# Side-chain changes in a minibinder against UPF0235 protein AMS25_18215

The starting design is a helical minibinder of 66 residues, modelled against the bacterial UPF0235 protein AMS25_18215.

Target sequence: MPERESHKTGRVRVVSSPGAVRFAVRVQPRAARTELVGVHGDALKIRVTAPPVEGAANAELVAFLAKQLGVPKSAVHVRRGARGRDKLVEVEGISEDQVHALYG

Starting design: DEYLDYVREMFKGAEDEEDLEFGRSNYNELKAYLETAPEKEKKKYQKTLEVHEELLIAFIKKLAAQ

Computed backbone of the complex, before any changes:
Amino acid sequence: MPERESHKTGRVRVVSSPGAVRFAVRVQPRAARTELVGVHGDALKIRVTAPPVEGAANAELVAFLAKQLGVPKSAVHVRRGARGRDKLVEVEGISEDQVHALYG
Amino acid sequence: DEYLDYVREMFKGAEDEEDLEFGRSNYNELKAYLETAPEKEKKKYQKTLEVHEELLIAFIKKLAAQ
């Protein structure tokens, strides 16, 4: 069973709208460093150094993704409604392929 | 300071009571966290907490004037 090789081979589910893309991020707080880990289900998995404080974690996530995607921080939004580790992120001015390039 | 920038952006777009509750909730969470946090983290987030409070108060006054 090739699916049982313990590799995360999934793809992030990306939803496009005019001028922006949305995708889920699963956040792991209190990590030693900020890093993209891979894919968990249909979400990007990202470790952050922030404590489990929503604003601190979101701020770090925004800065990390802005740098990785080559956009200003003001183009990256963590959409409201989710507390904890499951975030919905919207990024202006990029393509779906740019999101897939983060982990590929 | 990435967190300070995030807090400032939060209030730039704020318009209504839902935005107020979001800003208040985030402020209260940070404040509560820092009450028992290690001194290094208290120092790290002190400026952000202060600015968050200032912006929250200003937004409360803005809404009240509408």
């Amino acid at each position: 069973m090739p699916e049982r090789e313990s590799h995360k081979t999934g793809r992030v589910r990306v939803v496009s709208s005019p001028g922006a893309v949305r995708f889920a991020v699963r956040v792991q707080p209190r990590a030693a460093r900020t890093e993209l880990v891979g894919v968990h289900g249909d979400a990007l998995k990202i470790r952050v150094t922030a404590p489990p404080v929503e604003g601190a974690a979101n701020a770090e996530l925004v800065a990390f993704l802005a740098k990785q995607l080559g956009v200003p921080k003001s183009a990256v939004h963590v959409r409201r409604g989710a507390r904890g580790r499951d975030k919905l992120v919207e990024v202006e001015g990029i393509s779906e392929d740019q999101v897939h390039a983060l982990y590929g | 300071d990435e967190y300070l920038d995030y807090v400032r952006e939060m209030f730039k777009g704020a318009e209504d009571e839902e935005d107020l509750e979001f800003g208040r909730s985030n402020y209260n969470e940070l404040k509560a966290y820092l009450e028992t946090a290690p001194e290094k983290e208290k120092k790290k987030y002190q400026k952000t907490l202060e600015v968050h409070e200032e912006l929250l108060i200003a937004f409360i006054k803005k809404l009240a004037a509408q």

The binder's first helix lies against a target helix, with binder E2, Y3 and Y6 covering the stretch from G55 to A63, while binder D5 forms a salt bridge with target K73. The second helix reaches target R80 through D19 and F22, and meets the target loop around P51 and V53 through E29, L30 and Y33. From the third helix, E41 and Y45 contact target R30 and P51, respectively.

All structures and effects on binding described here are computed, not measured, and reflect how a structure prediction model judges the interface. Each candidate is made from the best design so far, called the reference, and its changes are carried forward only if it ranks better.

## 1. Y3M/E18W

Binder Y3, in the first helix, rests against target G55, A56 and A59, while binder E18, in the second, grazes target R80. With methionine and tryptophan in their places, predicted affinity is far lower. The complex cannot be modelled with confidence. Losing a broad ring over small target residues is a plausible cause, but the two changes cannot be separated.

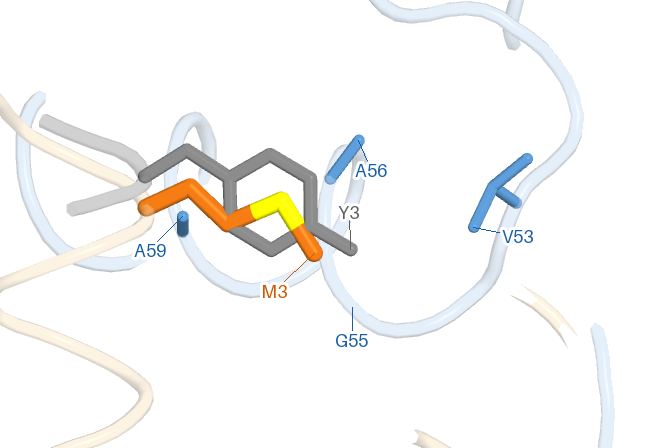
Y3M near target V53, G55, A56 and A59, with the old side chain gray, the new one orange and target residues blue. The close-ups each come from a single predicted structure, whose polar contacts are dashed; the text counts only contacts that most of the models share.

## 2. L30M/Y33F

Both changes fall in the second helix, where L30 touches target V53, and Y33 covers target P51 and V53 and hydrogen-bonds to target R30. The result is a large predicted loss, with no reliable binding arrangement. Phenylalanine lacks the hydroxyl and methionine is more flexible than leucine, so either could loosen the hold on this loop.

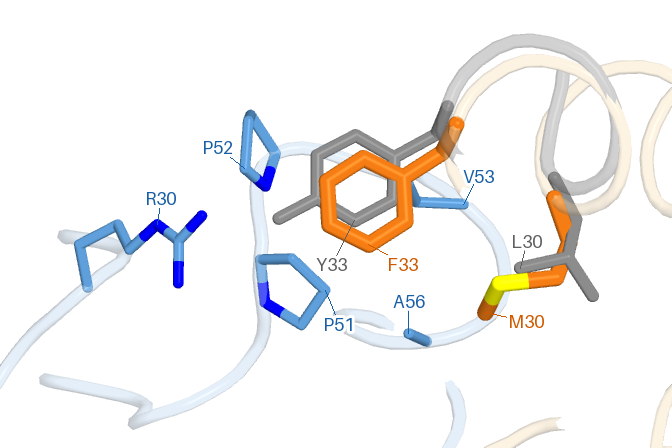
L30M and Y33F beside target R30, P51, P52 and V53.

## 3. D1M/Y6W

Binder D1 has no lasting target contact, whereas Y6 lies against target G55, N58 and A59 and hydrogen-bonds to N58. The candidate ranks far worse, and its placement is uncertain. The bulkier tryptophan may not fit where tyrosine does, although a contribution from D1M cannot be excluded.

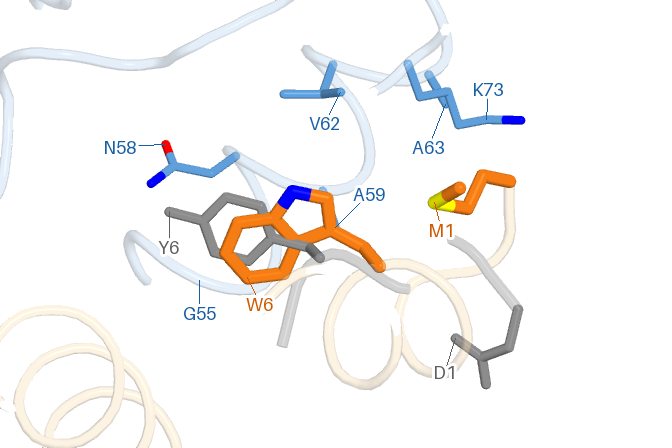
D1M and Y6W with target G55, N58, A59, V62 and A63.

## 4. E2S/Y6D

Serine replaces binder E2, which contacts target A63, and aspartate replaces Y6, the hydrogen-bond partner of target N58. Predicted affinity decreases sharply. No dependable complex emerges. Aspartate probably suits this site poorly, being short and charged, though its effect is mixed with that of E2S.

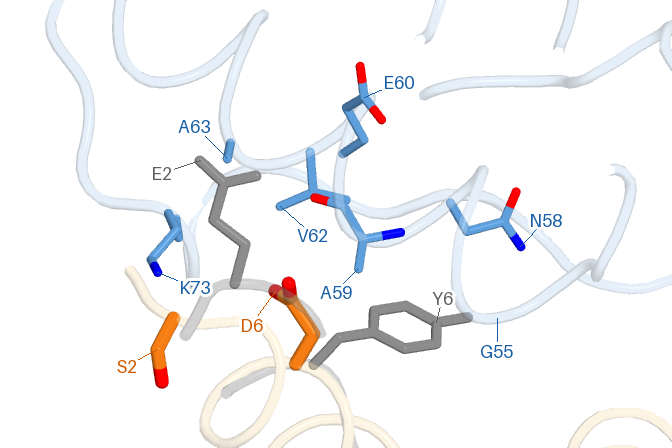
E2S/Y6D superimposed on the reference pose, near target N58, A59, E60 and A63.

## 5. E2I

Binder E2, lying against target A63, now changes alone, to isoleucine. Predicted affinity is higher, and this candidate becomes the reference. I2 contacts target E60 as well as A63, and binder N26 gains a hydrogen bond to the backbone of target G55. A nonpolar branch likely suits the alanine surface, and the change also removes a negative charge near target E60.

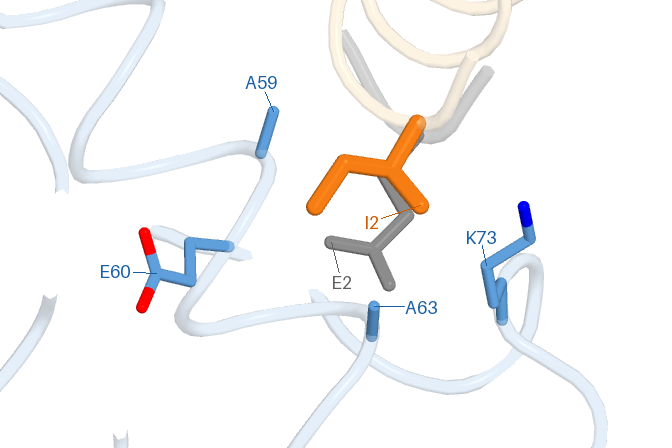
E2I beside target A59, E60, A63 and K73.

## 6. Y6M

In this reference, binder Y6 touches target G55, N58, A59 and V62, keeping its hydrogen bond to N58. Substituting methionine brings a large predicted loss. M6 reaches only G55 and A59. Binder I2 also loses target A63, and binder Y3 loses target G55 and A59, although binder N26 picks up target V53. The tyrosine appears to help seat the whole first helix.

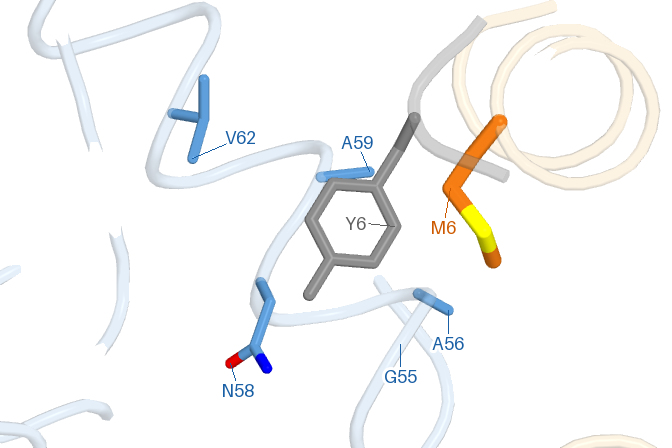
Y6M among target G55, A56, N58, A59 and V62.

## 7. D19W

Binder D19, early in the second helix, forms a salt bridge with target R80. With tryptophan there, the candidate ranks worse. W19 finds no consistent partner on the target, so the likely cost is a charge pair given up with nothing in return.

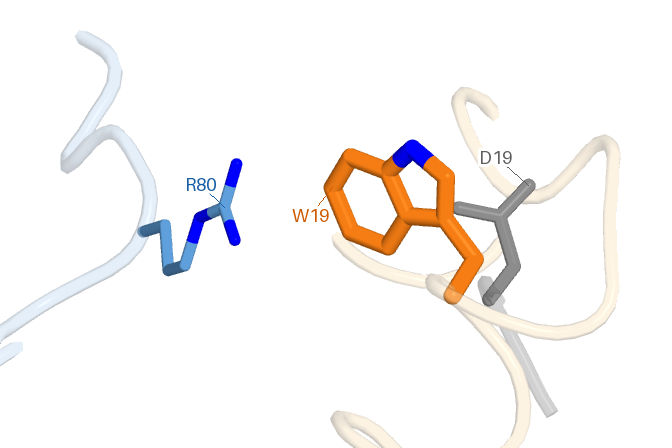
D19W and target R80.

## 8. Y33M

Methionine replaces binder Y33, whose ring lies over target P51 and V53 in the reference. Predicted affinity is much lower, and the binder cannot be placed reliably. Aromatic rings stack well against proline, and a flexible chain is probably a poor substitute for that flat face.

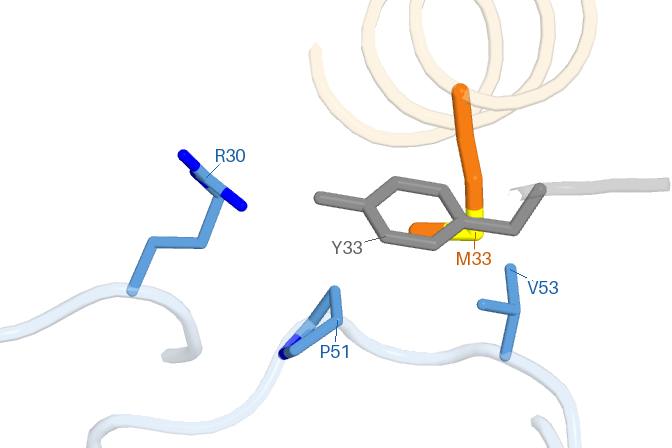
Y33M near target R30, P51 and V53.

## 9. Y3P

Binder Y3, which covers target G55, A56 and A59, becomes proline. A large predicted loss follows, leaving no trustworthy model of the complex. Proline removes both the aromatic ring and a backbone amide hydrogen, so lost contact and a disturbed helix are both possible causes.

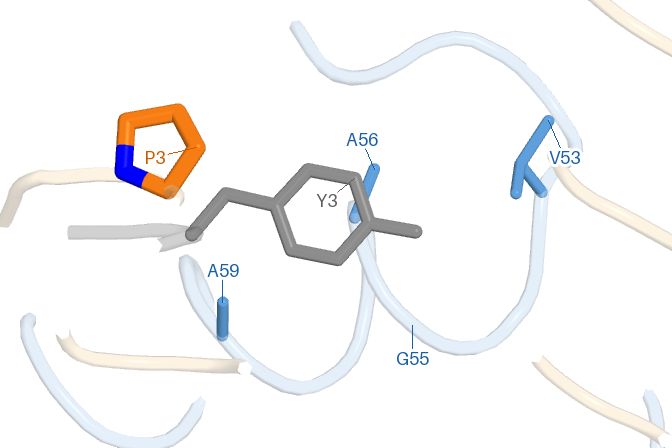
Y3P superimposed on the reference pose, by target V53, G55, A56 and A59.

## 10. N26K

In the middle of the second helix, N26 hydrogen-bonds to the backbone of target G55. The lysine candidate ranks far worse. Its contacts are too uncertain to read, but a long, charged side chain may be hard to accommodate so close to the target backbone.

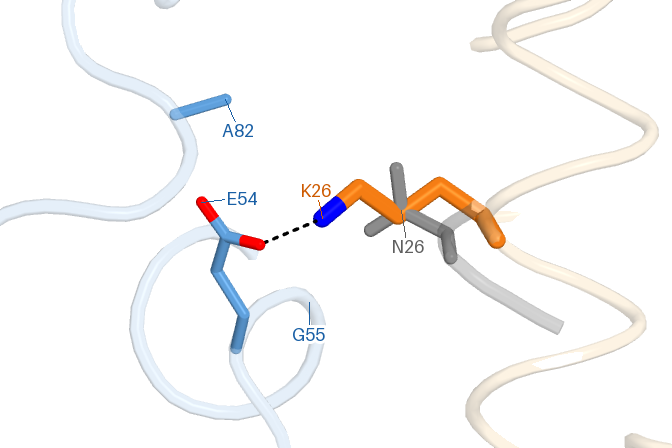
N26K with target E54, G55 and A82.

## 11. E29K/Y33Q

Binder E29 touches target V53 and hydrogen-bonds to the backbone of target E54, close to that residue's own negative charge. It becomes lysine, while Y33, over target P51 and V53, becomes glutamine. Predicted affinity decreases steeply, and the binding geometry is unresolved. Any benefit of reversing the charge may be outweighed by losing the backbone bond, the ring, or both.

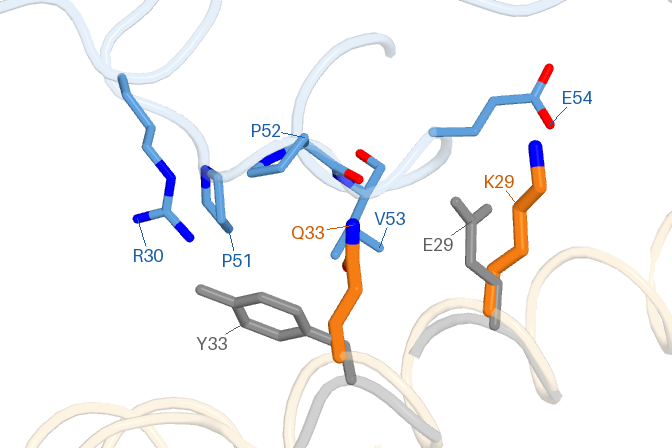
E29K/Y33Q superimposed on the reference pose, beside target R30, P51, V53 and E54.

## 12. N26Q

Binder N26, bonded to the backbone of target G55, is lengthened by one methylene to glutamine. This gives a predicted gain, and N26Q joins E2I in the reference. Q26 only brushes target E54, G55 and N58, without the earlier hydrogen bond, so the contacts do not explain the gain. Comparison with lysine suggests that a neutral amide suits the site.

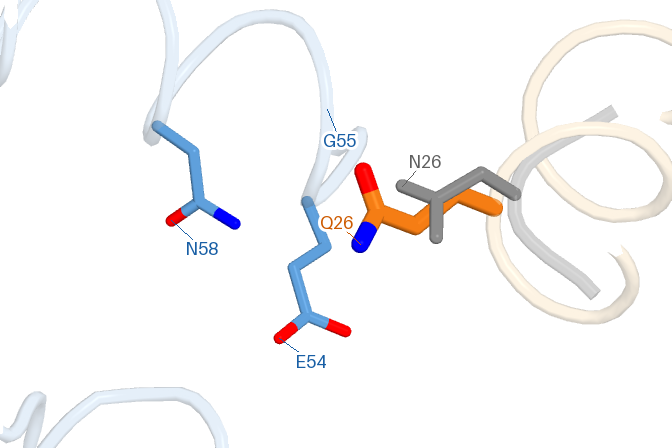
N26Q near target E54, G55 and N58.

## 13. E9R

Arginine replaces E9, a first-helix residue resting against target S74. Predicted affinity is far lower. R9 still meets S74, and binder E29 adds contact with target E54, so lost contact is no explanation. One possibility is repulsion between the new positive charge and nearby target K73.

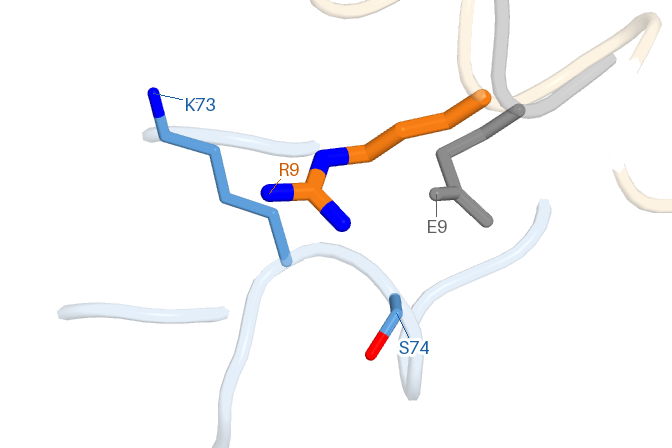
E9R beside target K73 and S74.

## 14. E29V/Y33L

Aliphatic residues replace binder E29, which contacts target V53 and the E54 backbone, and Y33, which covers target P51 and V53. The candidate ranks far worse and has no well-defined position on the target. Hydrophobic character alone seems insufficient for this loop, though neither change can be singled out.

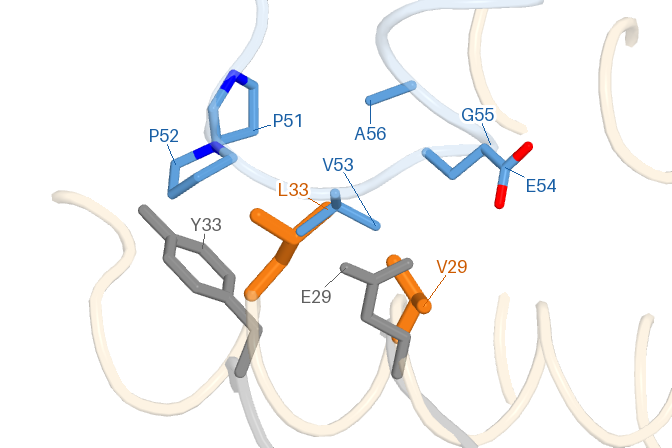
E29V/Y33L superimposed on the reference pose, along target P51 to A56.

## 15. G13N/D16N

Binder G13, late in the first helix, and D16, in the following loop, both become asparagine; neither has a persistent target contact. Predicted affinity increases, and both changes enter the reference. N13 lightly touches target H77, while N16 remains without a partner. So little contact hardly explains the gain, which might reflect altered local conformation or reduced negative charge, and cannot be assigned to either change.

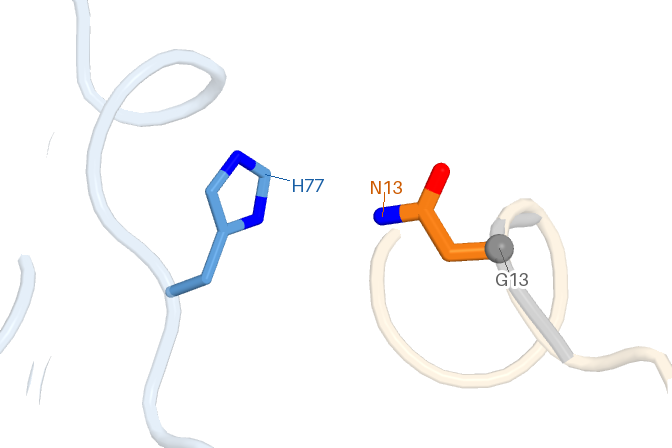
G13N and target H77.

## 16. E18H/E29R

Binder E18 now lies against target R80 and forms a salt bridge with it, while E29 keeps its contacts with target V53 and the E54 backbone. Changing them to histidine and arginine produces a large predicted loss. The modelled complex is unreliable. Each change removes a carboxylate that has a polar partner, and either could be responsible.

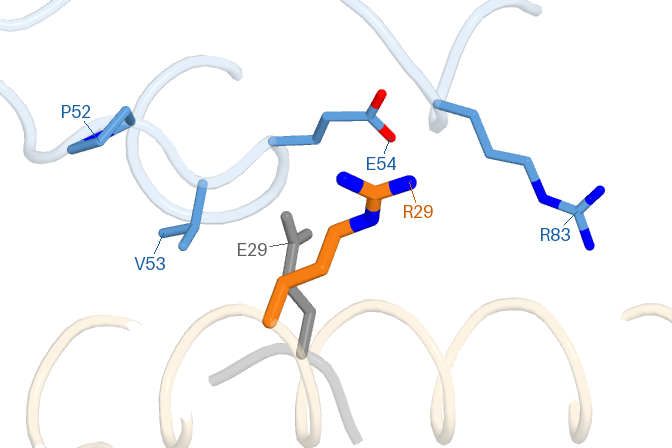
E29R near target P52, V53, E54 and R83.

## 17. Y33W

Binder Y33, over target P51 and V53, is enlarged to tryptophan. Predicted affinity is essentially unchanged, so the reference keeps tyrosine. W33 covers the same residues, and binder Y6 adds contact with target V62. Set beside Y33M, this suggests that an aromatic face matters here more than the tyrosine hydroxyl.

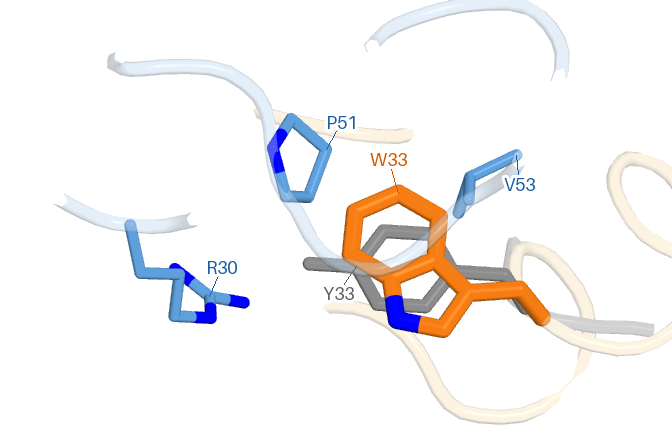
Y33W beside target R30, P51 and V53.

## 18. Y6F

This change removes only the hydroxyl from binder Y6, which contacts target G55, N58 and A59 and hydrogen-bonds to N58. The candidate ranks far worse. F6 lies against target N58, A59 and V62, but the hydrogen bond and the G55 contact are gone. The hydroxyl probably anchors the ring, consistent with the losses in every other candidate that replaces Y6.

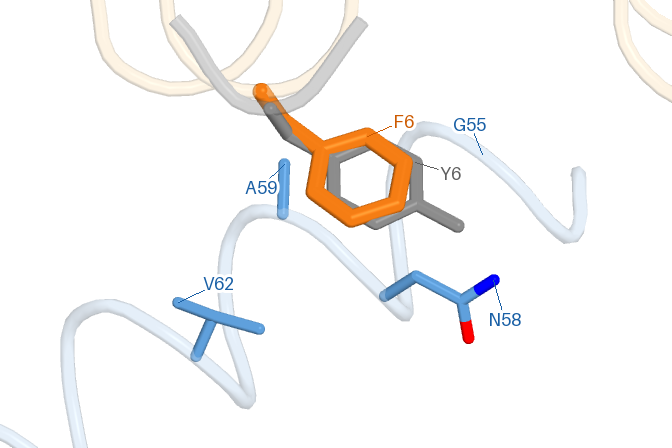
Y6F among target G55, N58, A59 and V62.

## 19. N13D/E29Q

Binder N13, which skims target H77, becomes aspartate, and E29, against target V53 and the E54 backbone, becomes glutamine. Predicted affinity is lower, and neither change is kept. D13 still skims H77, and binder Y6 gains target V62. Q29 retains the backbone bond and ends the like-charge pairing, but loses V53. That lost contact or the new charge at position 13 may account for the result.

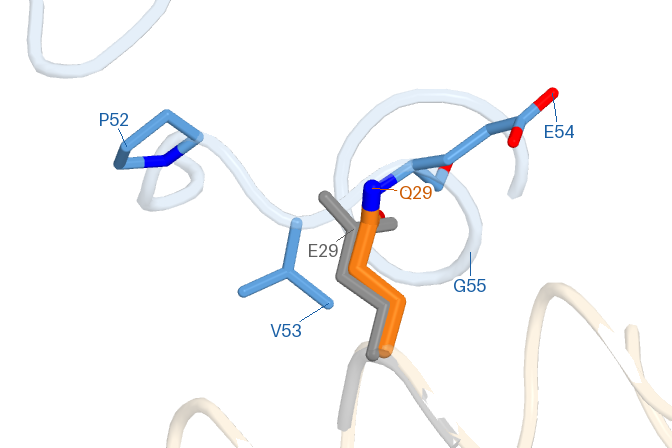
E29Q near target P52, V53, E54 and G55.

## The final design and what the target wants

The best design is candidate 15, carrying E2I/G13N/D16N/N26Q. It ranks far better than the start, and its interface is predicted with confidence.

Final design: DIYLDYVREMFKNAENEEDLEFGRSQYNELKAYLETAPEKEKKKYQKTLEVHEELLIAFIKKLAAQ

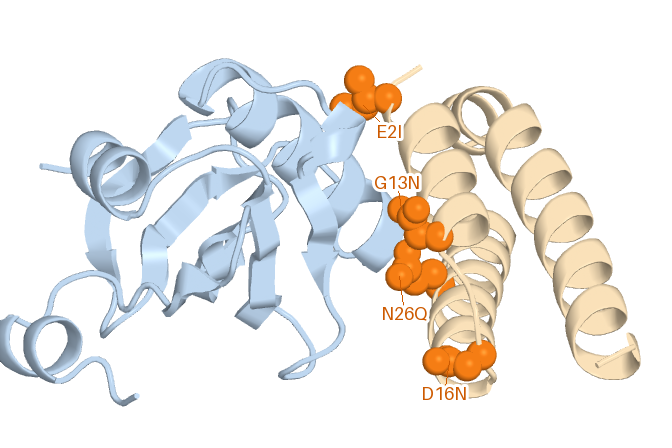
The final complex, with the target pale blue, the binder pale orange and side chains that differ from the start as orange spheres.

The predictions favor aromatic rings over the target surface from P51 to A59. The clearest requirement is tyrosine at binder position 6, with its hydrogen bond to target N58. Position 33 accepts tyrosine or tryptophan over target P51 and V53, with binder L30 alongside. Y3 seems worth keeping over target G55, A56 and A59, although the evidence comes only from a proline and a paired change.

Around this core, the predictions prefer isoleucine to glutamate at binder position 2, near target E60 and A63, and glutamine at 26, beside target E54. Acidic residues suit the target's basic edges: binder E18 and D19 pair with target R80, and binder D5 and E9 lie by target K73 and S74. Glutamate remains the choice at 29 despite the nearby like charge, though it is never changed alone. Asparagines at 13 and 16 are favored as a pair, for reasons that remain unclear.

The changes to avoid, by these predictions, are removing the Y6 hydroxyl, giving up the rings at 3 or 33, breaking the D19 salt bridge, and placing a positive charge at 9, 26 or possibly 29.